Biochemist: The target is bacterial pyridoxine kinase, with this sequence: MREKRIVLVNDVTGLSRCSVACQLPIISAMGIETAFVPTAILSINTYHKDFFFDDYTSKMNDYIETYKKMNIDFDGICSGFLGSAKQIEIVKEFFKDFKTKKNFILVDPVMGDHGKLYPTYTQEMQEKMRELMPCATIVTPNLTELCALIDEAYHETSNEQELKRMCEKLSQMGPKMIVVTGISIGHQILNFVYDHGKVEKIYVKRIGEDRSGTGDVISAVIAGSYLKEKNFLEAVKKSTDFASKCIKHSVDIDAHPHMGLCFEPLLKELGD

The starting minibinder is: MDFRERVEALLDRAEASDSPEVSAEWLIYFALQQFEHGIISAEEMRELLELVQERLGKHGEDIREQVKNVQEYVAENE

This is the structural model for those sequences.
Amino acid sequence: MREKRIVLVNDVTGLSRCSVACQLPIISAMGIETAFVPTAILSINTYHKDFFFDDYTSKMNDYIETYKKMNIDFDGICSGFLGSAKQIEIVKEFFKDFKTKKNFILVDPVMGDHGKLYPTYTQEMQEKMRELMPCATIVTPNLTELCALIDEAYHETSNEQELKRMCEKLSQMGPKMIVVTGISIGHQILNFVYDHGKVEKIYVKRIGEDRSGTGDVISAVIAGSYLKEKNFLEAVKKSTDFASKCIKHSVDIDAHPHMGLCFEPLLKELGD
Amino acid sequence: MDFRERVEALLDRAEASDSPEVSAEWLIYFALQQFEHGIISAEEMRELLELVQERLGKHGEDIREQVKNVQEYVAENE
């Protein structure tokens, strides 16, 4: 029996603490073999004025083909930011080729925040992102992204019945496990968990400024924890607890928010 | 290195790539993030968008649409 394996579909940004650069070490620290399919190569995160950038779209199919030819399987498949409708289509085909009855697909549907989609996010990209939902097992949208996925105008809400209604609508498209992330309530953040019709609320205290890579850390811990224990609510709880500890540590050492979550000394807490 | 030189280098690589249209979409997105976080100015952002439109806009209607949308966004938020 081989070790469990998760594959990450995300960019490889060398100095960033985001995307593969944070997700790989986090999942590895949970005792899970981690592979990836790069979507782009960057030298450093884009909070720096200068960086190397190379889009990987034209090579992704050849990259994936090796996994297919070698009969590589994955117990979990995770996607993050996708830079074009073309990349989303490639990822949809990757999901279809590698989804099994036993594995799971986690989609972080990065499209926007604060009530607005990114100005770069076209109608075609929205439609393509919705087309990923039939393959998805777990989806981690913020409220903006949830509204976009179900094709409804954005409205701010923390009402349980309204959040449940929206999650049920998204769930009819495919995923049975949804966490609506980052709902602001005063000095707290609500993460609303929907799991096969059952709902739970997780409140965490807002700590400091927003930090780059927080969503990537959260989705990585959810994926790893869900693979190990198949308990979505506990996976979300573990992810928010870990992220909060990393944020607290980053604030305590006065690390700049653009340098991400300083998770390195806390990785040992993700083990047994 | 000045801003224009950095952008021209990024555009050179995008133009030479097998997927210049996707590279352009990524670059517009990165620049938008930099503008929103004060890394580049509105003037720098406008210059970047003009260069993207000039050199890569021919690769697709999506690129031209994104440039237009982001130009409007910058004008509203500078």

Structural biologist: Every structure and outcome we discuss is a computational prediction rather than a measurement.

Biochemist: Is binding lost with Asp18Leu, Phe30Val and Gln34Tyr in the binder?

Structural biologist: Yes, predicted binding declines sharply. Originally, Asp18 hydrogen-bonds to target Ser58, while on binder helix 2, Phe30 nestles among target Leu42, Thr46, Phe51 and Phe53, and Gln34 bonds to a target loop's backbone. The variant cannot be placed reliably. Valine may underfill the phenylalanine's site, but no single replacement can be blamed. The start remains the working design.

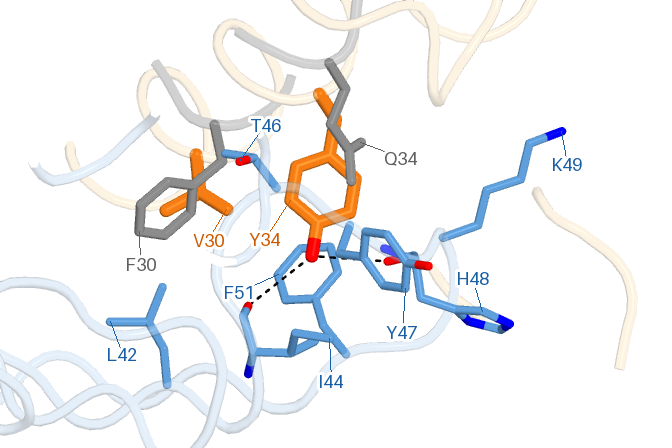
Gln34Tyr and Phe30Val near target Leu42, Thr46, His48 and Phe51, with old side chains gray, new ones orange and target residues blue. Here and below, any dashes link polar atoms that lie close in one sampled model; the text goes by what most predictions agree on, which may be fewer bonds.

Biochemist: Could Glu25Lys, Ile28His and Gln66Asn give the binder a tighter hold?

Structural biologist: No, a much looser hold is predicted, so they are dropped. Lys25 still meets target Ser84, but His28 only grazes target Thr120, where isoleucine sat snugly. On helix 4, Asn66 loses glutamine's hydrogen bond to that threonine's backbone, perhaps because it is one carbon shorter.

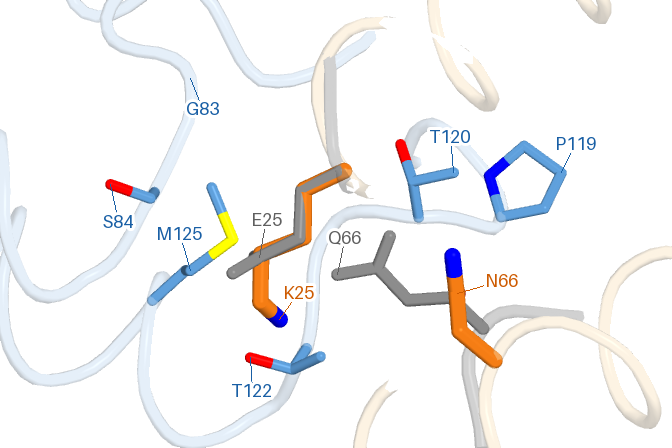
Glu25Lys and Gln66Asn near target Ser84, Pro119 and Thr120.

Biochemist: In your opinion, do Arg6Ile and Glu25Gln push affinity up or down?

Structural biologist: Up, by prediction, and both enter the working design. Ile6, on helix 1, lies against target Lys49 and Asp50 as arginine did, while Gln25 eases away from target Ser84. Lys49 gains contact with binder Ile40 and a salt bridge with binder Glu44, and binder Ser19 bonds to target Asp55. Removing a positive charge beside that lysine may help.

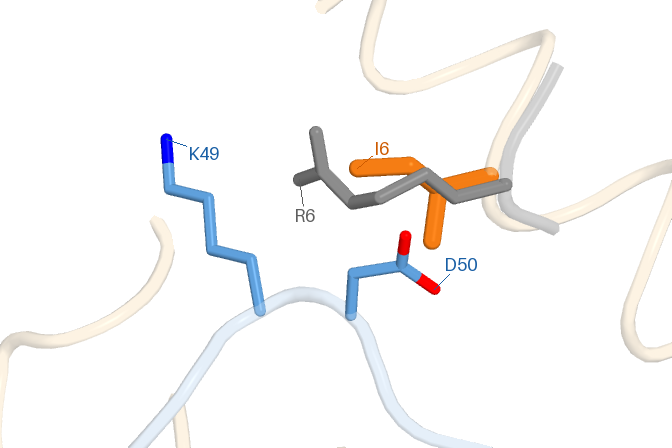
Arg6Ile beside target Lys49 and Asp50.

Biochemist: Does the variant with Gln25Arg and Tyr73Gln show enhanced affinity over the working design?

Structural biologist: No, computed affinity is diminished, and neither is kept. Arg25 skims target Gly83, Thr120, Thr122 and Met125 without finding a partner for its charge. Gln73 retains tyrosine's contact with target Pro119. Elsewhere, the new Ser19 bond disappears, as does binder Glu21's salt bridge with target Lys86.

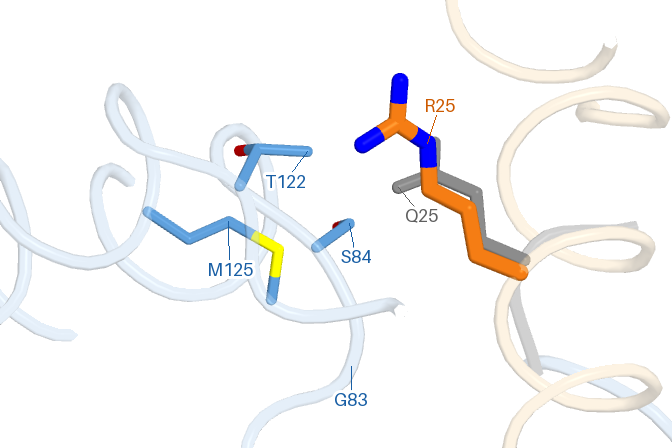
Gln25Arg among target Gly83, Ser84, Thr122 and Met125.

Biochemist: Frankly, are Ile6Asn, Leu10Arg and Ile40Arg bad news for binding?

Structural biologist: No, the prediction is neutral, so the working design stands. Asn6 hydrogen-bonds to target Asp50, and Arg10 adds a salt bridge there and a bond to target Phe51's backbone. However, Arg40 hardly reaches target Lys49, and binder Glu44 and Ser19 lose their polar links. Gains and losses may cancel.

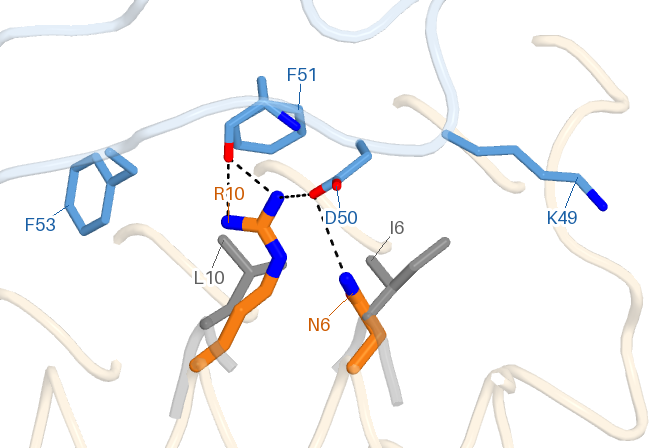
Leu10Arg and Ile6Asn near target Lys49, Asp50 and Phe51.

Biochemist: Is binding lost with Ser19Thr, His37Asp and Ile39Val?

Structural biologist: No, it's preserved in the model, though none is adopted. Thr19 keeps a hydroxyl and its bond to target Asp55, and Val39 still rests against target Tyr47 and Lys49, as befits conservative replacements. Asp37 leaves Tyr47 for target His258.

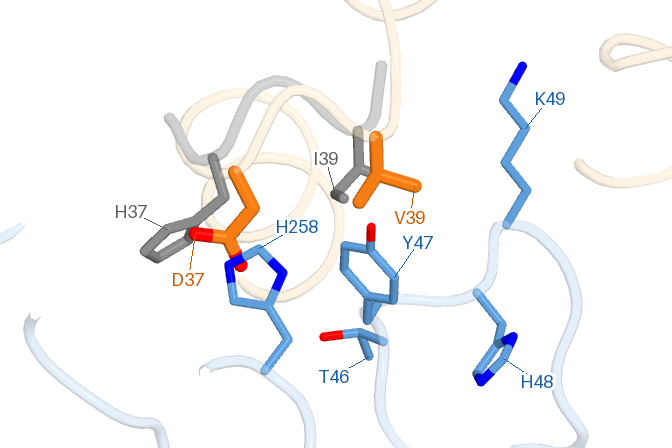
Ile39Val and His37Asp with target Tyr47, Lys49 and His258.

Biochemist: Could Glu36Arg tighten the hold on the target?

Structural biologist: Yes, a tighter hold is expected, and it joins the working design. Glu36, on helix 2, had no consistent partner. Arginine forms a salt bridge with target Asp113 and lies along target Tyr118. As the only replacement this round, it earns the credit, probably because its long, positive side chain suits both the carboxylate and the aromatic ring.

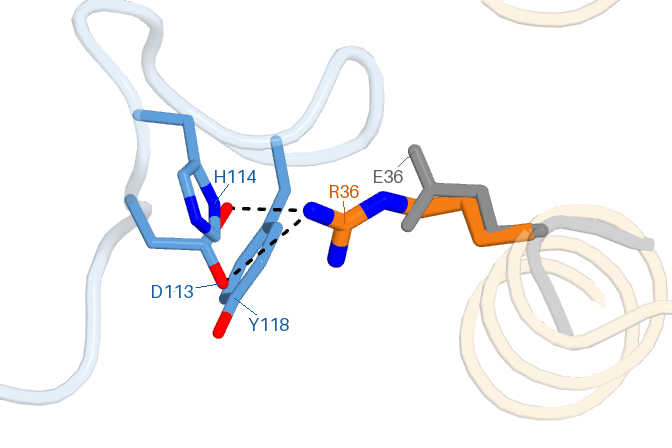
Glu36Arg beside target Asp113, His114 and Tyr118.

Biochemist: Which way do you think Asp18Val, Glu21Asn and Val70Ile move affinity?

Structural biologist: Far down in the prediction, so they are discarded. Val18 touches target Ser58 but cannot keep aspartate's salt bridge with target Lys59, and Asn21 loses a faint contact with target Lys86. Ile70 shifts from target Pro119 to Thr120. Removing acids near those lysines may contribute, though the effects aren't separable.

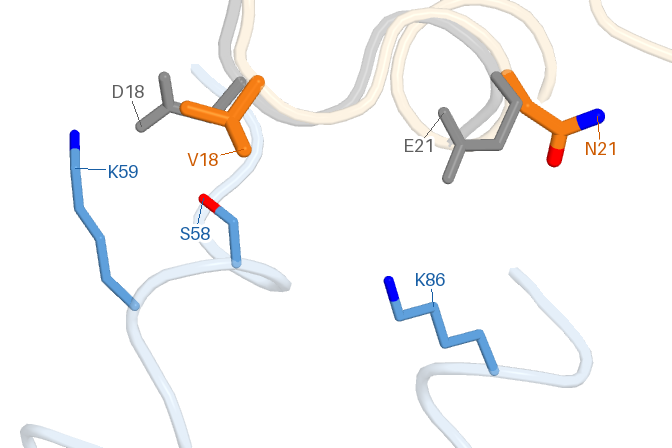
Asp18Val and Glu21Asn near target Ser58, Lys59 and Lys86.

Biochemist: Does the Arg36Tyr variant have enhanced affinity?

Structural biologist: No, modelled affinity is diminished, so arginine stays. Tyrosine gives up both the salt bridge with target Asp113 and the contact with Tyr118, merely brushing target His114. Binder Val70 also leaves target Pro119. With glutamate and tyrosine both faring worse, this site seems to favor positive charge over bulk alone.

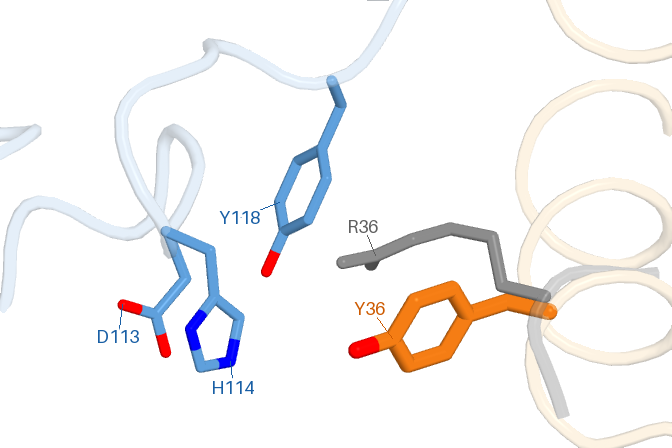
Arg36Tyr beside target Asp113, His114 and Tyr118.

Biochemist: Do Val22Ala, Tyr29Phe and Glu65Ile spell bad news for binding?

Structural biologist: No, good news: predicted binding rises, and the working design takes all three. Ala22 keeps target Thr57 but releases Asp55, Ser84 and Lys86. Phe29 meets target Phe81 and Tyr118 as tyrosine did, and position 65 still only grazes target Thr122. Shedding a hydroxyl may suit those aromatic neighbors, but the contacts don't clearly explain the gain.

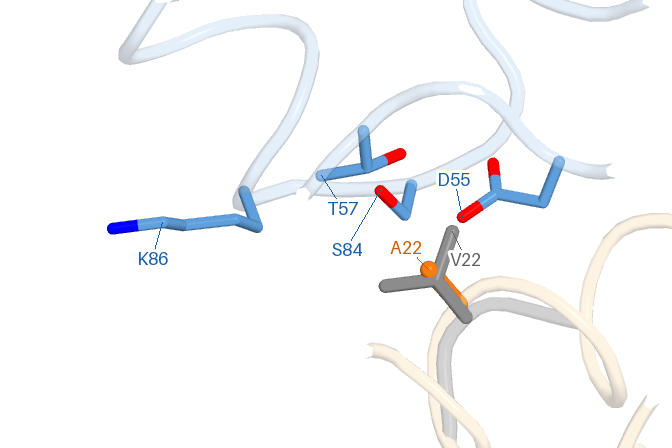
Val22Ala among target Asp55, Thr57, Ser84 and Lys86.

Biochemist: Is binding lost with His37Asp alone?

Structural biologist: No, it's predicted to be preserved, and histidine stays. Aspartate trades a hydrogen bond and packing with target Tyr47 for contact with target His258. As in the earlier round containing it, this end of helix 2 appears to tolerate either arrangement.

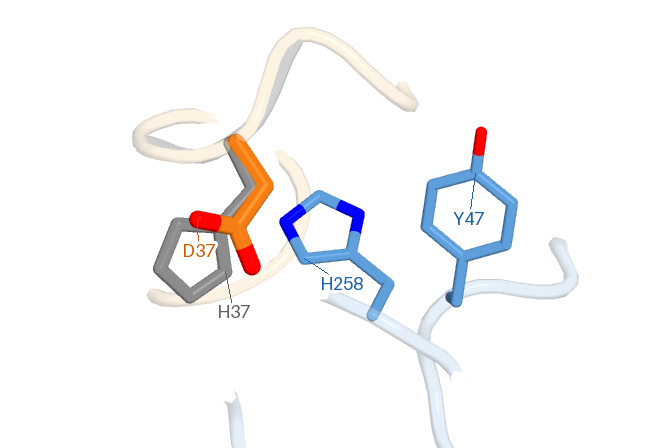
His37Asp with target Tyr47 and His258.

Biochemist: Could Ile28Met, Phe29Val and Leu32Gln give a firmer hold?

Structural biologist: No, the computed hold is far looser, and none is retained. Met28 scarcely reaches target Thr120. Val29 touches it and keeps target Phe81, but loses target Tyr118, as does binder Arg36. Gln32 puts a polar amide against target Pro119 in leucine's place. Together they probably erode the hydrophobic face of helix 2.

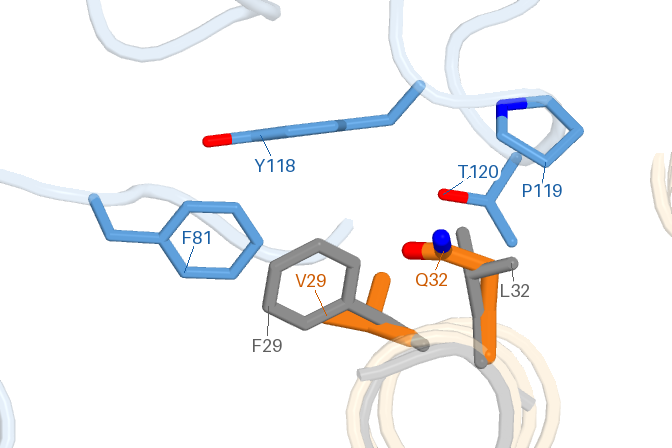
Phe29Val and Leu32Gln near target Phe81, Tyr118, Pro119 and Thr120.

Biochemist: I'd welcome your opinion on whether Met1Lys pushes affinity up or down.

Structural biologist: Neither direction, the model suggests, so methionine remains. Lysine turns a glancing contact with target Asp50 into a salt bridge. At the chain's tip, flexibility and competition from water may leave such a pair worth little.

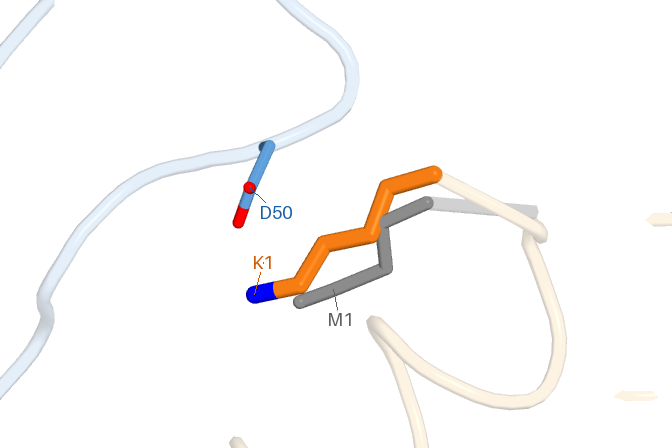
Met1Lys beside target Asp50.

Biochemist: Do Ala22Val and Gln34Arg enhance affinity over the working design?

Structural biologist: No, expected affinity is diminished, and both are set aside. Val22 recovers its earlier contacts. Arg34 reaches target Phe51 and keeps the bond to target His48's backbone, but loses the one to Thr46. Glutamine may fit this loop better, although restoring valine could also matter.

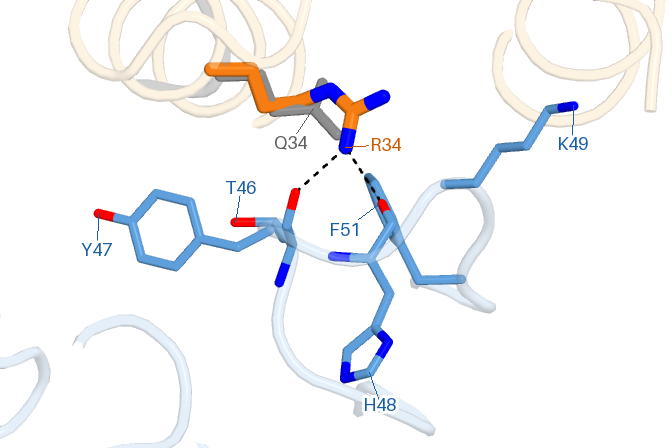
Gln34Arg near target Thr46, His48 and Phe51.

Biochemist: Honestly, are Asp18Glu, Phe29Gln and Ile39Val bad news?

Structural biologist: Yes, predicted binding suffers, so the working design is unchanged. Glu18 and Val39 keep their predecessors' contacts. Gln29 gains a bond to target Gly83's backbone but loses target Tyr118, while binder Phe30 parts from target Phe53. A hydrogen bond may be poor compensation for an aromatic ring here.

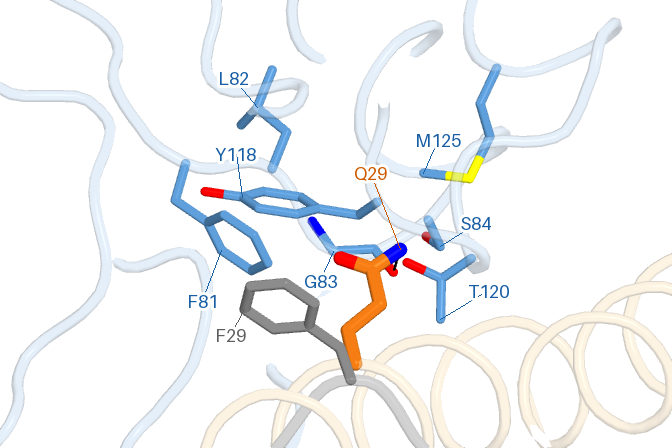
Phe29Gln among target Phe81, Gly83, Tyr118 and Thr120.

Biochemist: Is binding lost with Ile6Gln, Glu44Gln and Gln66Leu?

Structural biologist: Yes, modelled binding declines steeply, and they are rejected. Gln6 bonds to target Lys49's backbone, but neutral Gln44, on helix 3, forfeits the salt bridge to that lysine, and binder Ile40 loses touch with it too. Leu66 still meets target Thr120, yet its side chain cannot hydrogen-bond. Either site could account for the drop.

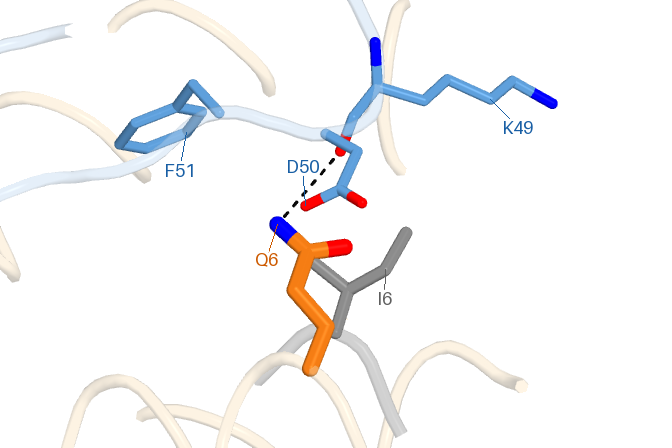
Ile6Gln near target Lys49, Asp50 and Phe51.

Biochemist: Could Leu10Arg, Leu27Ile and Asp62Ala give the binder a tighter hold?

Structural biologist: Yes, the predicted hold is tighter, and all three are kept. Arg10 preserves leucine's contact with target Phe51 and adds bonds to the target backbone at Lys49 and Phe51. Ile27 stays against target Phe53, and Ala62 removes a negative charge near target Glu124. Binder Ser23 also gains a bond to target Asp55. Relieved repulsion may help, and Arg10 can't take sole credit, especially after appearing in a neutral round.

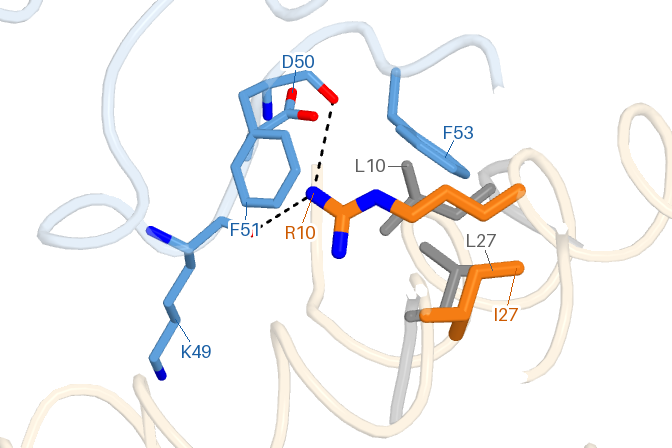
Leu10Arg and Leu27Ile near target Lys49, Phe51 and Phe53.

Biochemist: Which design comes out best overall?

Structural biologist: That one, predicted to bind far better than the start. It carries Arg6Ile, Leu10Arg, Val22Ala, Glu25Gln, Leu27Ile, Tyr29Phe, Glu36Arg, Asp62Ala and Glu65Ile: MDFREIVEARLDRAEASDSPEASAQWIIFFALQQFRHGIISAEEMRELLELVQERLGKHGEAIRIQVKNVQEYVAENE

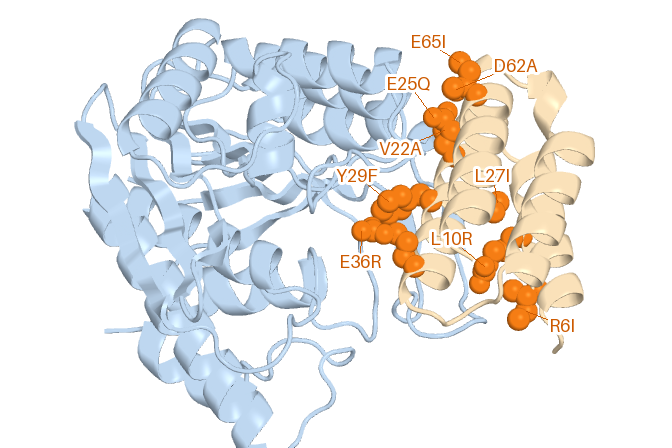
The final complex, with the target pale blue, the binder pale orange and side chains that differ from the start as orange spheres.

Biochemist: So what does this target want from a binder?

Structural biologist: The predictions favor an aromatic center on helix 2. Binder Trp26, never replaced, lies among target Thr39, Ala40, Phe53 and Phe81 and bonds to Asp55. Binder Phe29 and Phe30 extend that surface, with aliphatic side chains at 27, 28 and 32.

Around it, they favor arginine at 36 for target Asp113, the one gain traced to a single replacement, and side chains that bond to the target's backbone: arginine at 10 and glutamine at 34 and 66. Target Lys49 seems best served by isoleucines at binder positions 6 and 40 and an acid at 44. Positions 1 and 37 look more tolerant.

Mostly on the evidence of combined replacements, the predictions argue against losing the rings at 29 and 30, replacing the glutamines at 34 and 66, stripping acids near the target's lysines, or leaving an acid facing target Glu124.